# Mutating a nanobody against a spikemoss repeat protein

## The target and its site

The target was the pentacotripeptide-repeat region of a PRORP domain-containing protein from Selaginella moellendorffii. Its site was mostly helical, mixing hydrophobic side chains with acidic ones. The binder was a 113-residue nanobody, numbered here sequentially rather than by an antibody scheme. All structures and binding changes were computational predictions, not measurements.

Target sequence: MNLGGVLADEITFTGVLTACNHLGLLAECWEFVLSMSADYHLAPAMEHYCSVVDILGRSGQLKNAEEIIRQEEEEQGSSSGAAAWRALLAASKMQKDGARAIRSARSVIRLDGGKSLPFIVSVGL

Starting binder: DVQLVESGGGLVQPGGSLRLSCAASESISRHEFMAWYRQGPGEQRELVAVINSKFPPMYADSVKGRFTISRDNAKNMVYLLMSNLRPEDTAVYYCNRSRSQPWGQGTQVTVSS

In silico complex, binder last:
Amino acid sequence: MNLGGVLADEITFTGVLTACNHLGLLAECWEFVLSMSADYHLAPAMEHYCSVVDILGRSGQLKNAEEIIRQEEEEQGSSSGAAAWRALLAASKMQKDGARAIRSARSVIRLDGGKSLPFIVSVGL
Amino acid sequence: DVQLVESGGGLVQPGGSLRLSCAASESISRHEFMAWYRQGPGEQRELVAVINSKFPPMYADSVKGRFTISRDNAKNMVYLLMSNLRPEDTAVYYCNRSRSQPWGQGTQVTVSS
């Protein structure tokens, strides 16, 4: 089913946003977020913003990415927040933003109970 | 159905500034996102900026650092402050909630070349 009907749901939008992320299409990701809200009356959640955070991080917009994660965490709390912080951690290391990498790593550990610690150690934090 | 009316466009020289306004027919505080789009001659409408009350604004790379989106929920207004304008910014500017929602007439911005 395409995105034009009532059958479009959070899983459908998650799939489309993941595809946009793989292609690096920031504007298209935002177009889908806008559509979720205005056209389908679905409130985007952290998992939908993960793709946006990843694209912003890869493009060097680390402050904007972090602000999205923090703001959404405050409103919803999220079991999916660790994925967004992992994306920011990877991007922060790539961009050599050590302070942000440390903050991201602490948030990942806080949210997933330390499951990501081997990954964090392996990337040199 | 929200009605949106764009205004504030005009003719300006390169390096100049304009402030576009978008007046909404109902309270914009109920709409999580508001956006500005633009359409240059012979081009498709492109997303320029996105704002809501919860997240940092998004800007297209071509306008980042020069444009500022803002909103005033009490006045039901969305604004686009454009500075250091270039001929490439010449377009009809539209505000909307998403690409699939009804479009207003837009407001023409022309930057002399």
């Amino acid at each position: 089913m395409n995105l034009g009907g009532v059958l479009a749901d959070e899983i459908t939008f998650t799939g489309v946003l993941t595809a946009c992320n793989h292609l690096g299409l920031l504007a298209e990701c935002w177009e889908f977020v806008l559509s979720m809200s205005a056209d389908y009356h679905l409130a985007p959640a952290m998992e939908h913003y993960c793709s946006v955070v990843d694209i912003l991080g890869r493009s060097g917009q680390l402050k904007n990415a972090e602000e999205i994660i923090r703001q959404e965490e405050e409103e919803q709390g999220s079991s999916s927040g660790a994925a967004a912080w992992r994306a920011l951690l990877a991007a922060s290391k790539m961009q050599k933003d050590g302070a942000r990498a440390i903050r991201s790593a602490r948030s990942v550990i806080r949210l997933d109970g330390g499951k990501s610690l081997p990954f964090i150690v392996s990337v040199g934090l | 159905d929200v009605q949106l009316v764009e205004s504030g466009g005009g003719l300006v020289q390169p390096g100049g500034s304009l402030r576009l306004s978008c007046a909404a027919s109902e309270s914009i505080s109920r709409h999580e996102f508001m956006a500005w789009y633009r359409q240059g001659p012979g081009e498709q409408r492109e997303l320029v900026a996105v704002i809501n009350s919860k997240f940092p604004p998004m800007y297209a790379d071509s306008v980042k650092g020069r444009f500022t989106i803002s909103r005033d929920n009490a006045k039901n207004m969305v604004y686009l402050l454009m500075s250091n304008l270039r001929p490439e910014d010449t377009a009809v500017y539209y505000c909307n909630r998403s690409r699939s929602q009804p479009w207003g007439q837009g407001t023409q911005v022309t930057v002399s070349s």

At the start, binder Phe33, Leu47, Val50 and Met58 covered a hydrophobic patch around target Trp30 and Leu34. In CDR2, binder Lys54, Phe55 and Pro56 lay along the target helix carrying Asn64 to Glu75. CDR3 made polar contacts with target Glu31 and Asp39. Each step mutated the best design so far, called the parent.

## Step 1: isoleucine in place of Ser100

Binder Ser100, in CDR3, only grazed target Asp39. Relative to the parent, isoleucine here made the nanobody a far poorer predicted binder. No reliable bound structure emerged, so the cause was uncertain, but a branched, greasy side chain may have suited this acidic edge badly. Serine stayed.

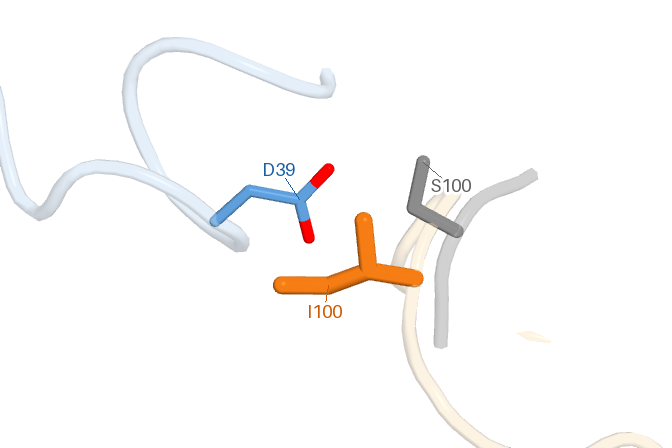
Isoleucine (orange) in place of binder Ser100 (gray), with target Asp39 (blue). These views use one predicted model apiece and draw its polar contacts as dashes; the text goes by what most predictions agree on, which may be fewer bonds.

## Step 2: alanine in place of Ser98

Binder Ser98, also in CDR3, rested against target Leu34 and hydrogen-bonded to target Asp39. In the model, alanine seemed to strongly disfavor complex formation. The variant could not be placed with confidence and was dropped. Alanine lacks serine's hydroxyl, but this step alone could not show that the hydrogen bond was what mattered.

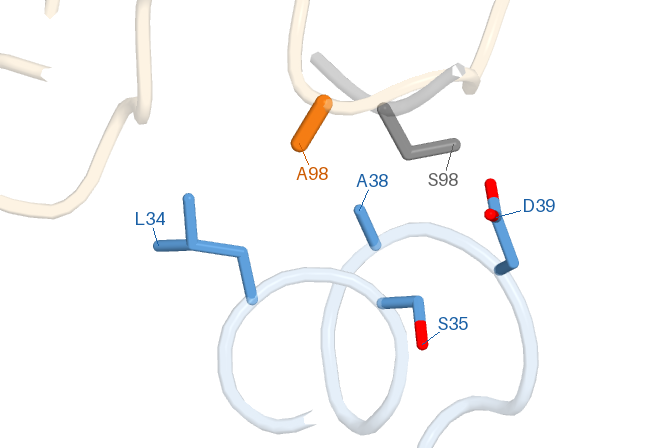
Alanine in place of binder Ser98, with target Leu34 and Asp39.

## Step 3: isoleucine in place of Phe33, leucine in place of Phe55

Binder Phe33, in CDR1, touched target Val33, Leu34 and Ser37, while binder Phe55 touched target Tyr49, Ile68, Gln71 and Glu72. Making both aliphatic sharply lowered predicted affinity. No trustworthy complex was obtained, and the pair was discarded. Smaller side chains may have covered the surface less well, though neither mutation could be blamed individually.

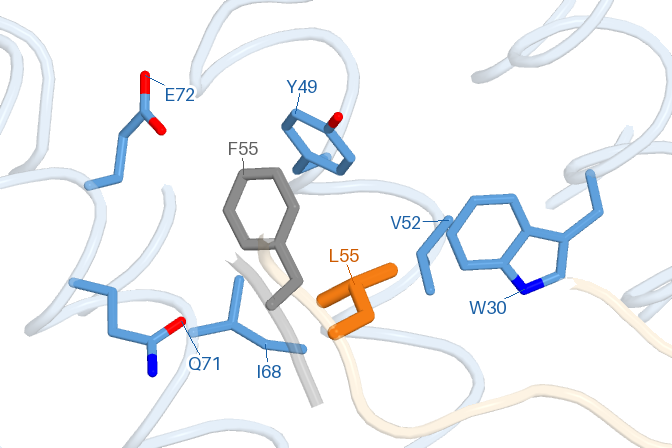
Leucine in place of binder Phe55, with target Tyr49, Ile68, Gln71 and Glu72.

## Step 4: arginine in place of both Asn52 and Ser53

In the binder's CDR2, Asn52 had no stable target contact and Ser53 merely brushed target Gln71. The predicted affinity conferred by the two arginines exceeded that of the parent, and both were carried forward.

Arg52 hydrogen-bonded to target Tyr49 and formed salt bridges with target Glu72 and Glu75, whereas Arg53 found no steady partner. Binder Lys54 lost its bridge to Glu75, and binder Glu32 came close to that like charge. Binder Pro56 gained contact with target Gln71, and binder Asp61 a hydrogen bond to target Gln61. Added positive charge plausibly suited the acidic helix, but the credit belonged to the pair.

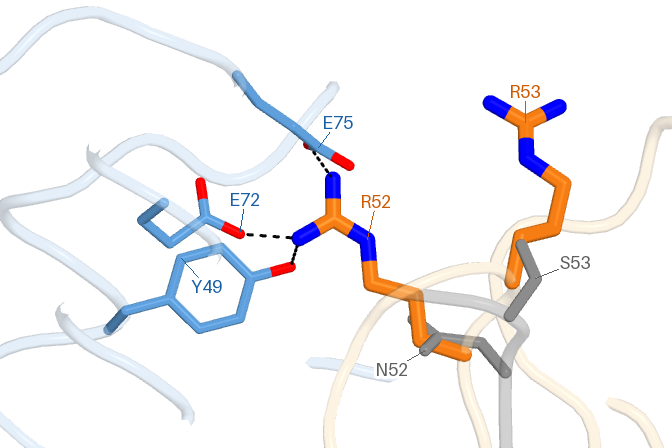
Arginines in place of binder Asn52 and Ser53, with target Tyr49, Glu72 and Glu75.

## Step 5: proline in place of Arg52

Binder Arg52 engaged target Tyr49, Glu72 and Glu75. Proline in its place was a probable wash for predicted binding, so arginine stayed. Pro52 made no lasting contact, but binder Lys54 now bridged to target Glu72, and binder Glu32 no longer crowded target Glu75. These shifts may have offset the loss.

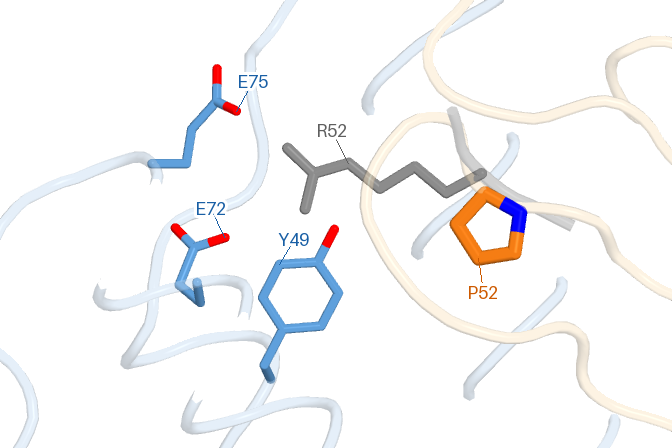
Proline in place of binder Arg52, with target Tyr49, Glu72 and Glu75.

## Step 6: leucine in place of Arg52

Leucine likewise removed the charged group that reached target Tyr49, Glu72 and Glu75. It was predicted to leave the nanobody binding far less tightly, and was rejected. Its bound position was unresolved. Since proline had been tolerated, lost charge alone was an unlikely explanation; leucine's shape may have disturbed the loop.

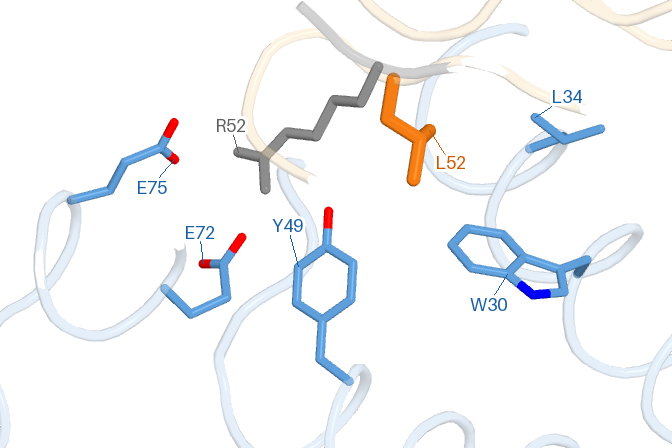
Leucine in place of binder Arg52, overlaid on the parent's pose, with target Tyr49, Glu72 and Glu75.

## Step 7: proline in place of Ser98

Binder Ser98 still touched target Leu34 and Asp39. Relative to the parent, proline made a much poorer binder in the model, with no dependable complex to inspect. Proline restricts the backbone and removes its amide hydrogen, either of which could have distorted CDR3. The parent stood.

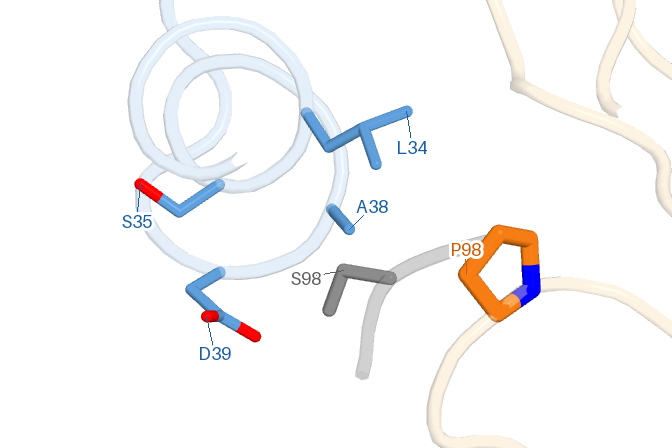
Proline in place of binder Ser98, with target Leu34 and Asp39.

## Step 8: tyrosine in place of Arg97

Binder Arg97, in CDR3, made only glancing contact with target Leu34 and Ala38. Tyrosine seemed to weigh heavily against complex formation in the prediction, and was not kept. The variant had no convincing placement, and arginine's faint contacts did not explain so large an effect.

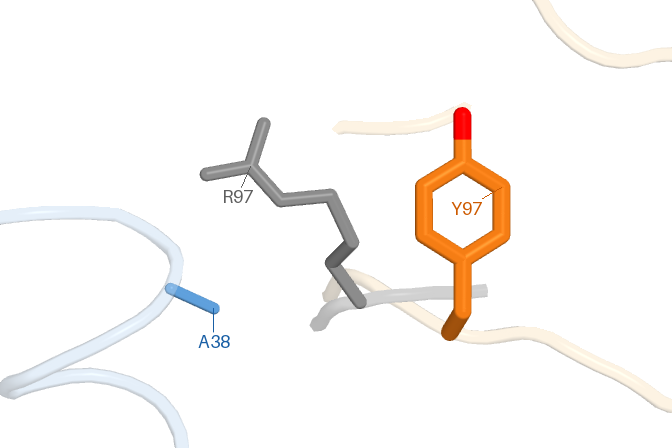
Tyrosine in place of binder Arg97, with target Ala38.

## Step 9: arginine in place of Phe33, leucine in place of Arg99

Binder Phe33 now lay against target Trp30, Val33, Leu34, Ser37 and Pro44, and binder Arg99 formed a salt bridge with target Glu31. Together, arginine and leucine greatly lowered computed affinity and were dropped. No reliable structure resulted. Burying a charge in the hydrophobic patch was one possible cause, but the mutations were not separated here.

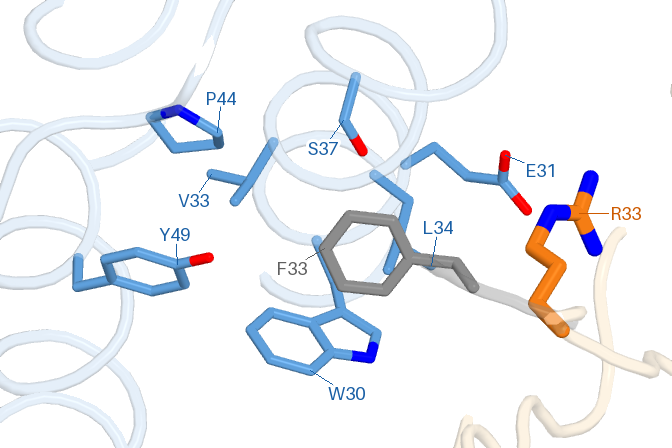
Arginine in place of binder Phe33, with target Trp30, Val33, Leu34, Ser37 and Pro44.

## Step 10: arginine in place of Ser98

This mutation put a long, positive side chain where binder Ser98 met target Leu34 and Asp39. Its predicted affinity trailed the parent's by a wide margin, and the binding geometry was uncertain. Although arginine could in principle pair with aspartate, it may not have fitted here. Serine remained.

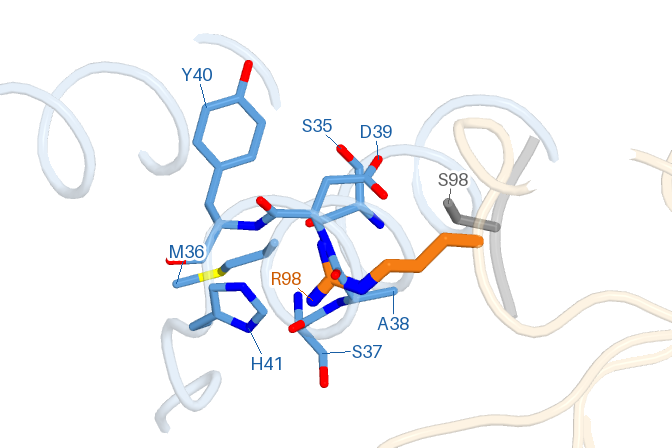
Arginine in place of binder Ser98, overlaid on the parent's pose, with target Ser35, Ala38 and Asp39.

## Step 11: phenylalanine in place of Tyr59

Binder Tyr59, in CDR2, had no consistent contact with the target. Phenylalanine, the same ring without its hydroxyl, was a probable improvement in modelled binding and entered the parent. The backbone of Phe59 hydrogen-bonded to target Gln61, and neighboring binder Met58 reached target Leu26. The benefit was therefore likely indirect, arising from how this strand settled against the target.

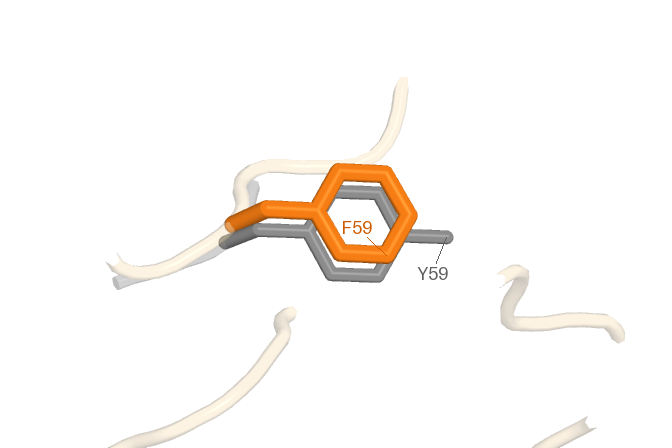
Phenylalanine in place of binder Tyr59, with no target residue near enough to be drawn.

## Step 12: glycine in place of Phe55

By now, binder Phe55 leaned only on target Gln71. Glycine was expected to leave the nanobody binding about as tightly, and phenylalanine was retained. Gly55 scarcely reached Gln71, while binder Arg52 lost its bridge to target Glu75 and binder Met58 its contact with target Leu26. The ring apparently contributed little in this parent.

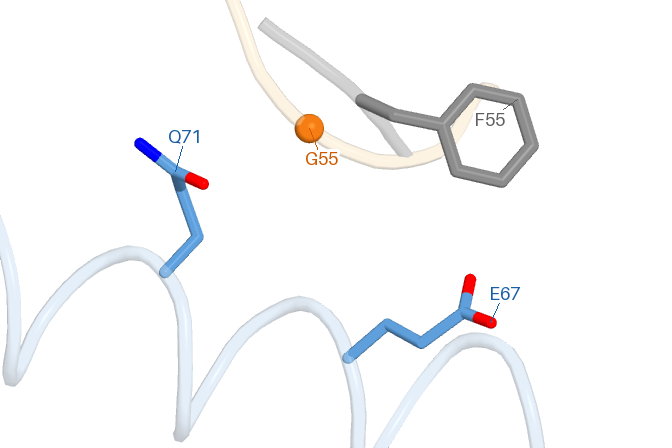
Glycine in place of binder Phe55, with target Glu67 and Gln71.

## Step 13: threonine in place of Pro57

Binder Pro57, in CDR2, made a backbone hydrogen bond to target Asn64. Relative to the parent, threonine made the nanobody a better predicted binder, and it was carried forward. Thr57 nestled against target Trp30 and Ile68, and binder Asp61 gained a hydrogen bond to target Ser59. A small branched side chain on a freer backbone probably fitted this hydrophobic surface more closely.

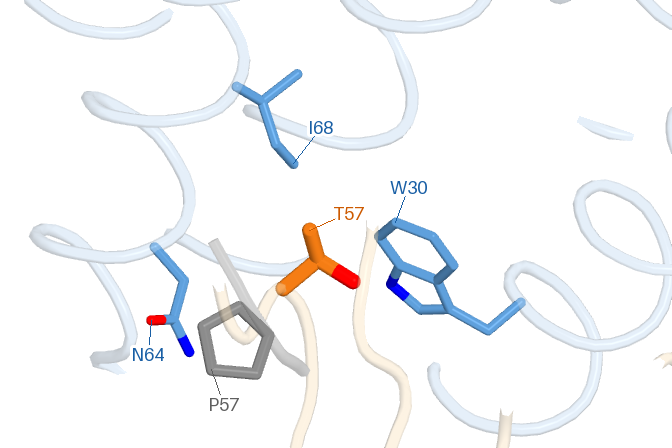
Threonine in place of binder Pro57, with target Trp30, Asn64 and Ile68.

## Step 14: leucine in place of Arg99

Binder Arg99 lay along target Glu31 and paired with its charge. Leucine seemed to leave modelled complex formation essentially unaffected, so the parent stood. Leu99 still touched Glu31 and hydrogen-bonded to it through the backbone, though binder Leu47 lost contact there. The salt bridge thus appeared dispensable, pointing to arginine in place of Phe33 as the likelier problem in step 9.

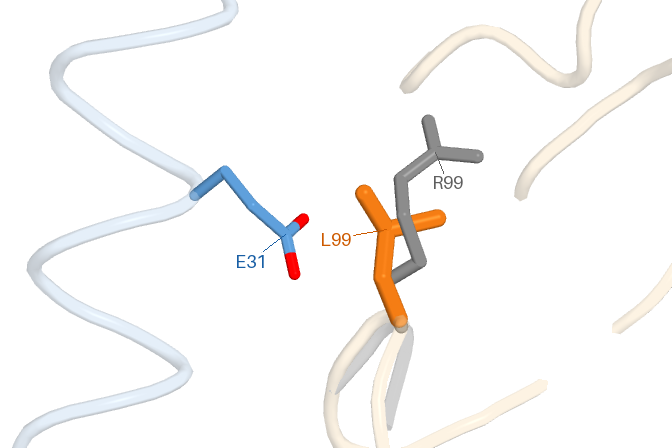
Leucine in place of binder Arg99, with target Glu31.

## Step 15: proline in place of Arg53, aspartate in place of Ser98

In this parent, binder Arg53 formed a salt bridge with target Glu75, and binder Ser98 still met target Leu34 and Asp39. The two mutations steeply lowered predicted affinity and were discarded. No credible complex emerged. Aspartate may have repelled Asp39, but proline also removed a charge and could have reshaped CDR2.

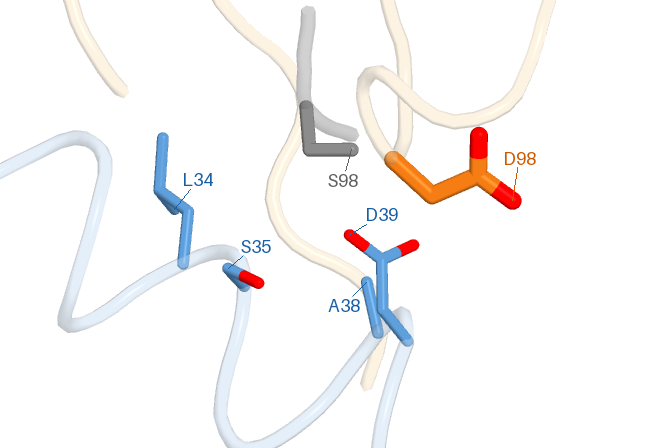
Aspartate in place of binder Ser98, with target Leu34 and Asp39.

## Step 16: lysine in place of Arg97

Binder Arg97 now rested on target Ala38. The computed affinity with lysine roughly equalled the parent's, and arginine stayed. Lys97 skimmed target Leu34 and Ala38. Elsewhere, binder His31 and Arg53 gained contacts with target Glu75 and Glu74, respectively, while binder Arg52 left target Tyr49. Set beside the tyrosine result, this suggested a preference for a flexible, positive side chain.

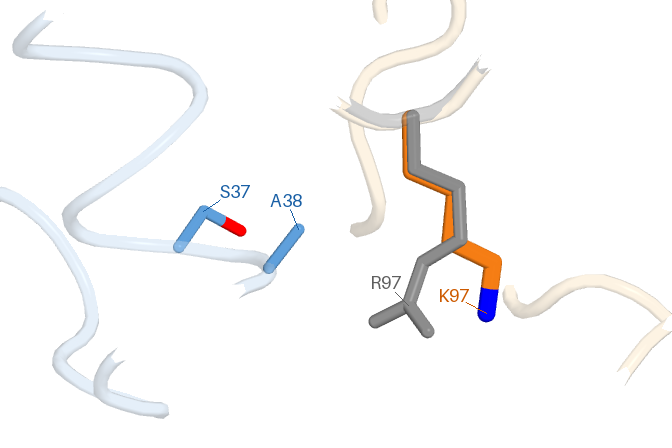
Lysine in place of binder Arg97, with target Ser37 and Ala38.

## Step 17: leucine in place of Phe59, asparagine in place of Arg99

Binder Phe59 bonded through its backbone to target Gln61, and binder Arg99 paired with target Glu31. The double mutation was a probable impairment of predicted binding and was not adopted. Leu59 kept the backbone bond, and Asn99 made one to Glu31. However, binder Leu47 lost target Glu31 and binder Asp61 lost target Ser59. These losses may have added up, though neither mutation was isolated.

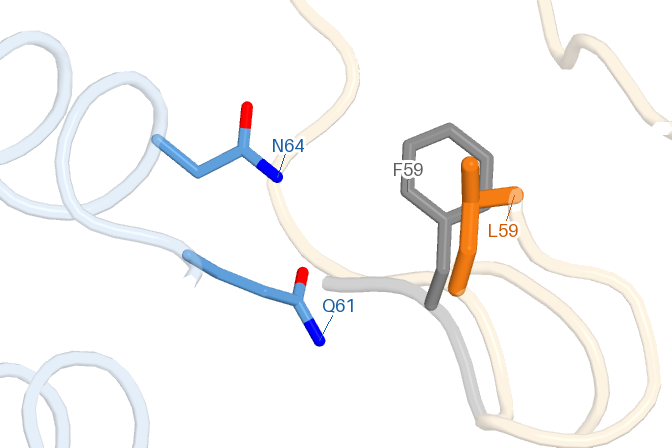
Leucine in place of binder Phe59, with target Gln61 and Asn64.

## Step 18: serine in place of both Glu32 and Arg52

Binder Glu32, in CDR1, sat near the like charge of target Glu75, while binder Arg52 engaged target Tyr49, Glu72 and Glu75. The serines were predicted to leave the nanobody binding much less tightly, and were rejected.

Ser32 grazed target Ser37, Ser52 hydrogen-bonded to target Gln71, and binder Lys54 bridged to target Glu74. Binder Phe33 lost target Ser37 and Pro44, and binder Phe55 lost Gln71. Any relief from repulsion was apparently outweighed by the missing arginine contacts and looser packing.

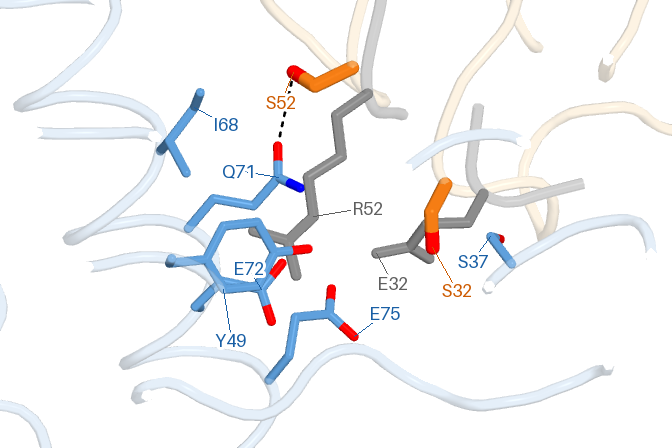
Serines in place of binder Glu32 and Arg52, with target Ser37, Tyr49, Gln71, Glu72 and Glu75.

## Step 19: glycine in place of Ser98

Glycine removed the binder side chain that touched target Leu34 and hydrogen-bonded to target Asp39. It made an approximately equivalent predicted binder, so the parent was kept. Gly98 only brushed Leu34, binder Gln101 gained target Ala38, and binder Arg52 lost target Tyr49. The hydrogen bond therefore looked nonessential. Glycine's flexibility may have allowed an adjustment that alanine could not make.

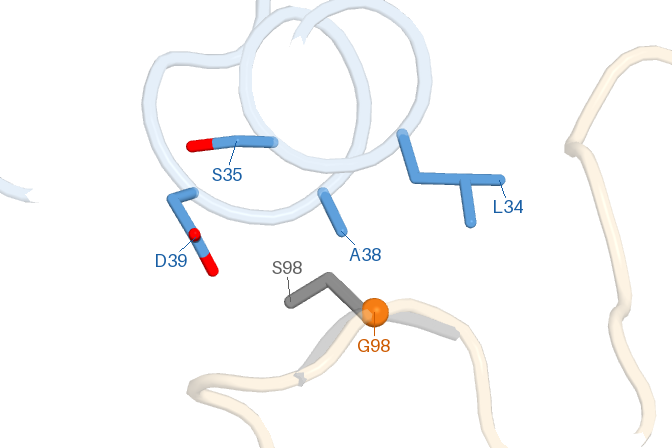
Glycine in place of binder Ser98, with target Leu34 and Asp39.

## The final design

The best design came from step 13. It carried arginine in place of Asn52 and Ser53, threonine in place of Pro57 and phenylalanine in place of Tyr59. It was predicted to bind far better than the starting nanobody, through a confidently modelled interface.

Final binder: DVQLVESGGGLVQPGGSLRLSCAASESISRHEFMAWYRQGPGEQRELVAVIRRKFPTMFADSVKGRFTISRDNAKNMVYLLMSNLRPEDTAVYYCNRSRSQPWGQGTQVTVSS

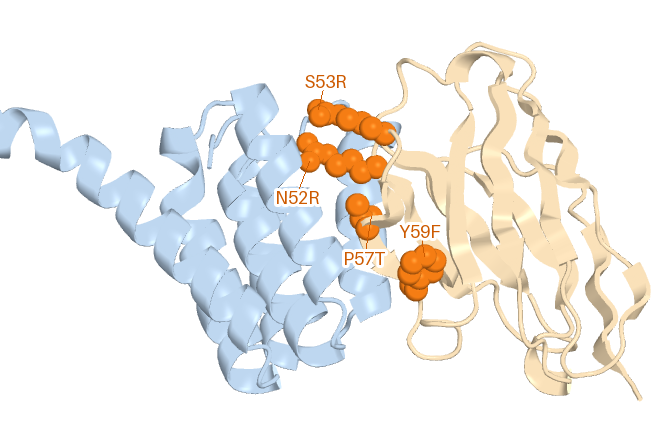
The final complex, with the target pale blue, the binder pale orange and the mutated side chains as orange spheres.

## What this target wanted from a binder

The predictions favored a hydrophobic center over target Trp30 and Leu34, supplied by binder Phe33, Leu47, Val50 and Met58 and extended by Thr57. Keeping position 33 aromatic looked prudent, although it was only mutated in pairs. Phenylalanine was preferred to tyrosine at binder position 59, whereas the ring at 55 became expendable.

Beside target Glu72 and Glu75, the predictions favored the arginine pair at binder positions 52 and 53. Proline was tolerated at 52, but leucine was not, nor was serine when Glu32 was also mutated.

In the binder's CDR3, facing target Ala38 and Asp39, they favored arginine or lysine at 97 and serine or glycine at 98. Position 99, against target Glu31, accepted arginine or leucine. They argued against tyrosine at 97, isoleucine at 100, and alanine, proline, arginine or possibly aspartate at 98. In this loop, even light contact with the target did not mean that a position was free to change.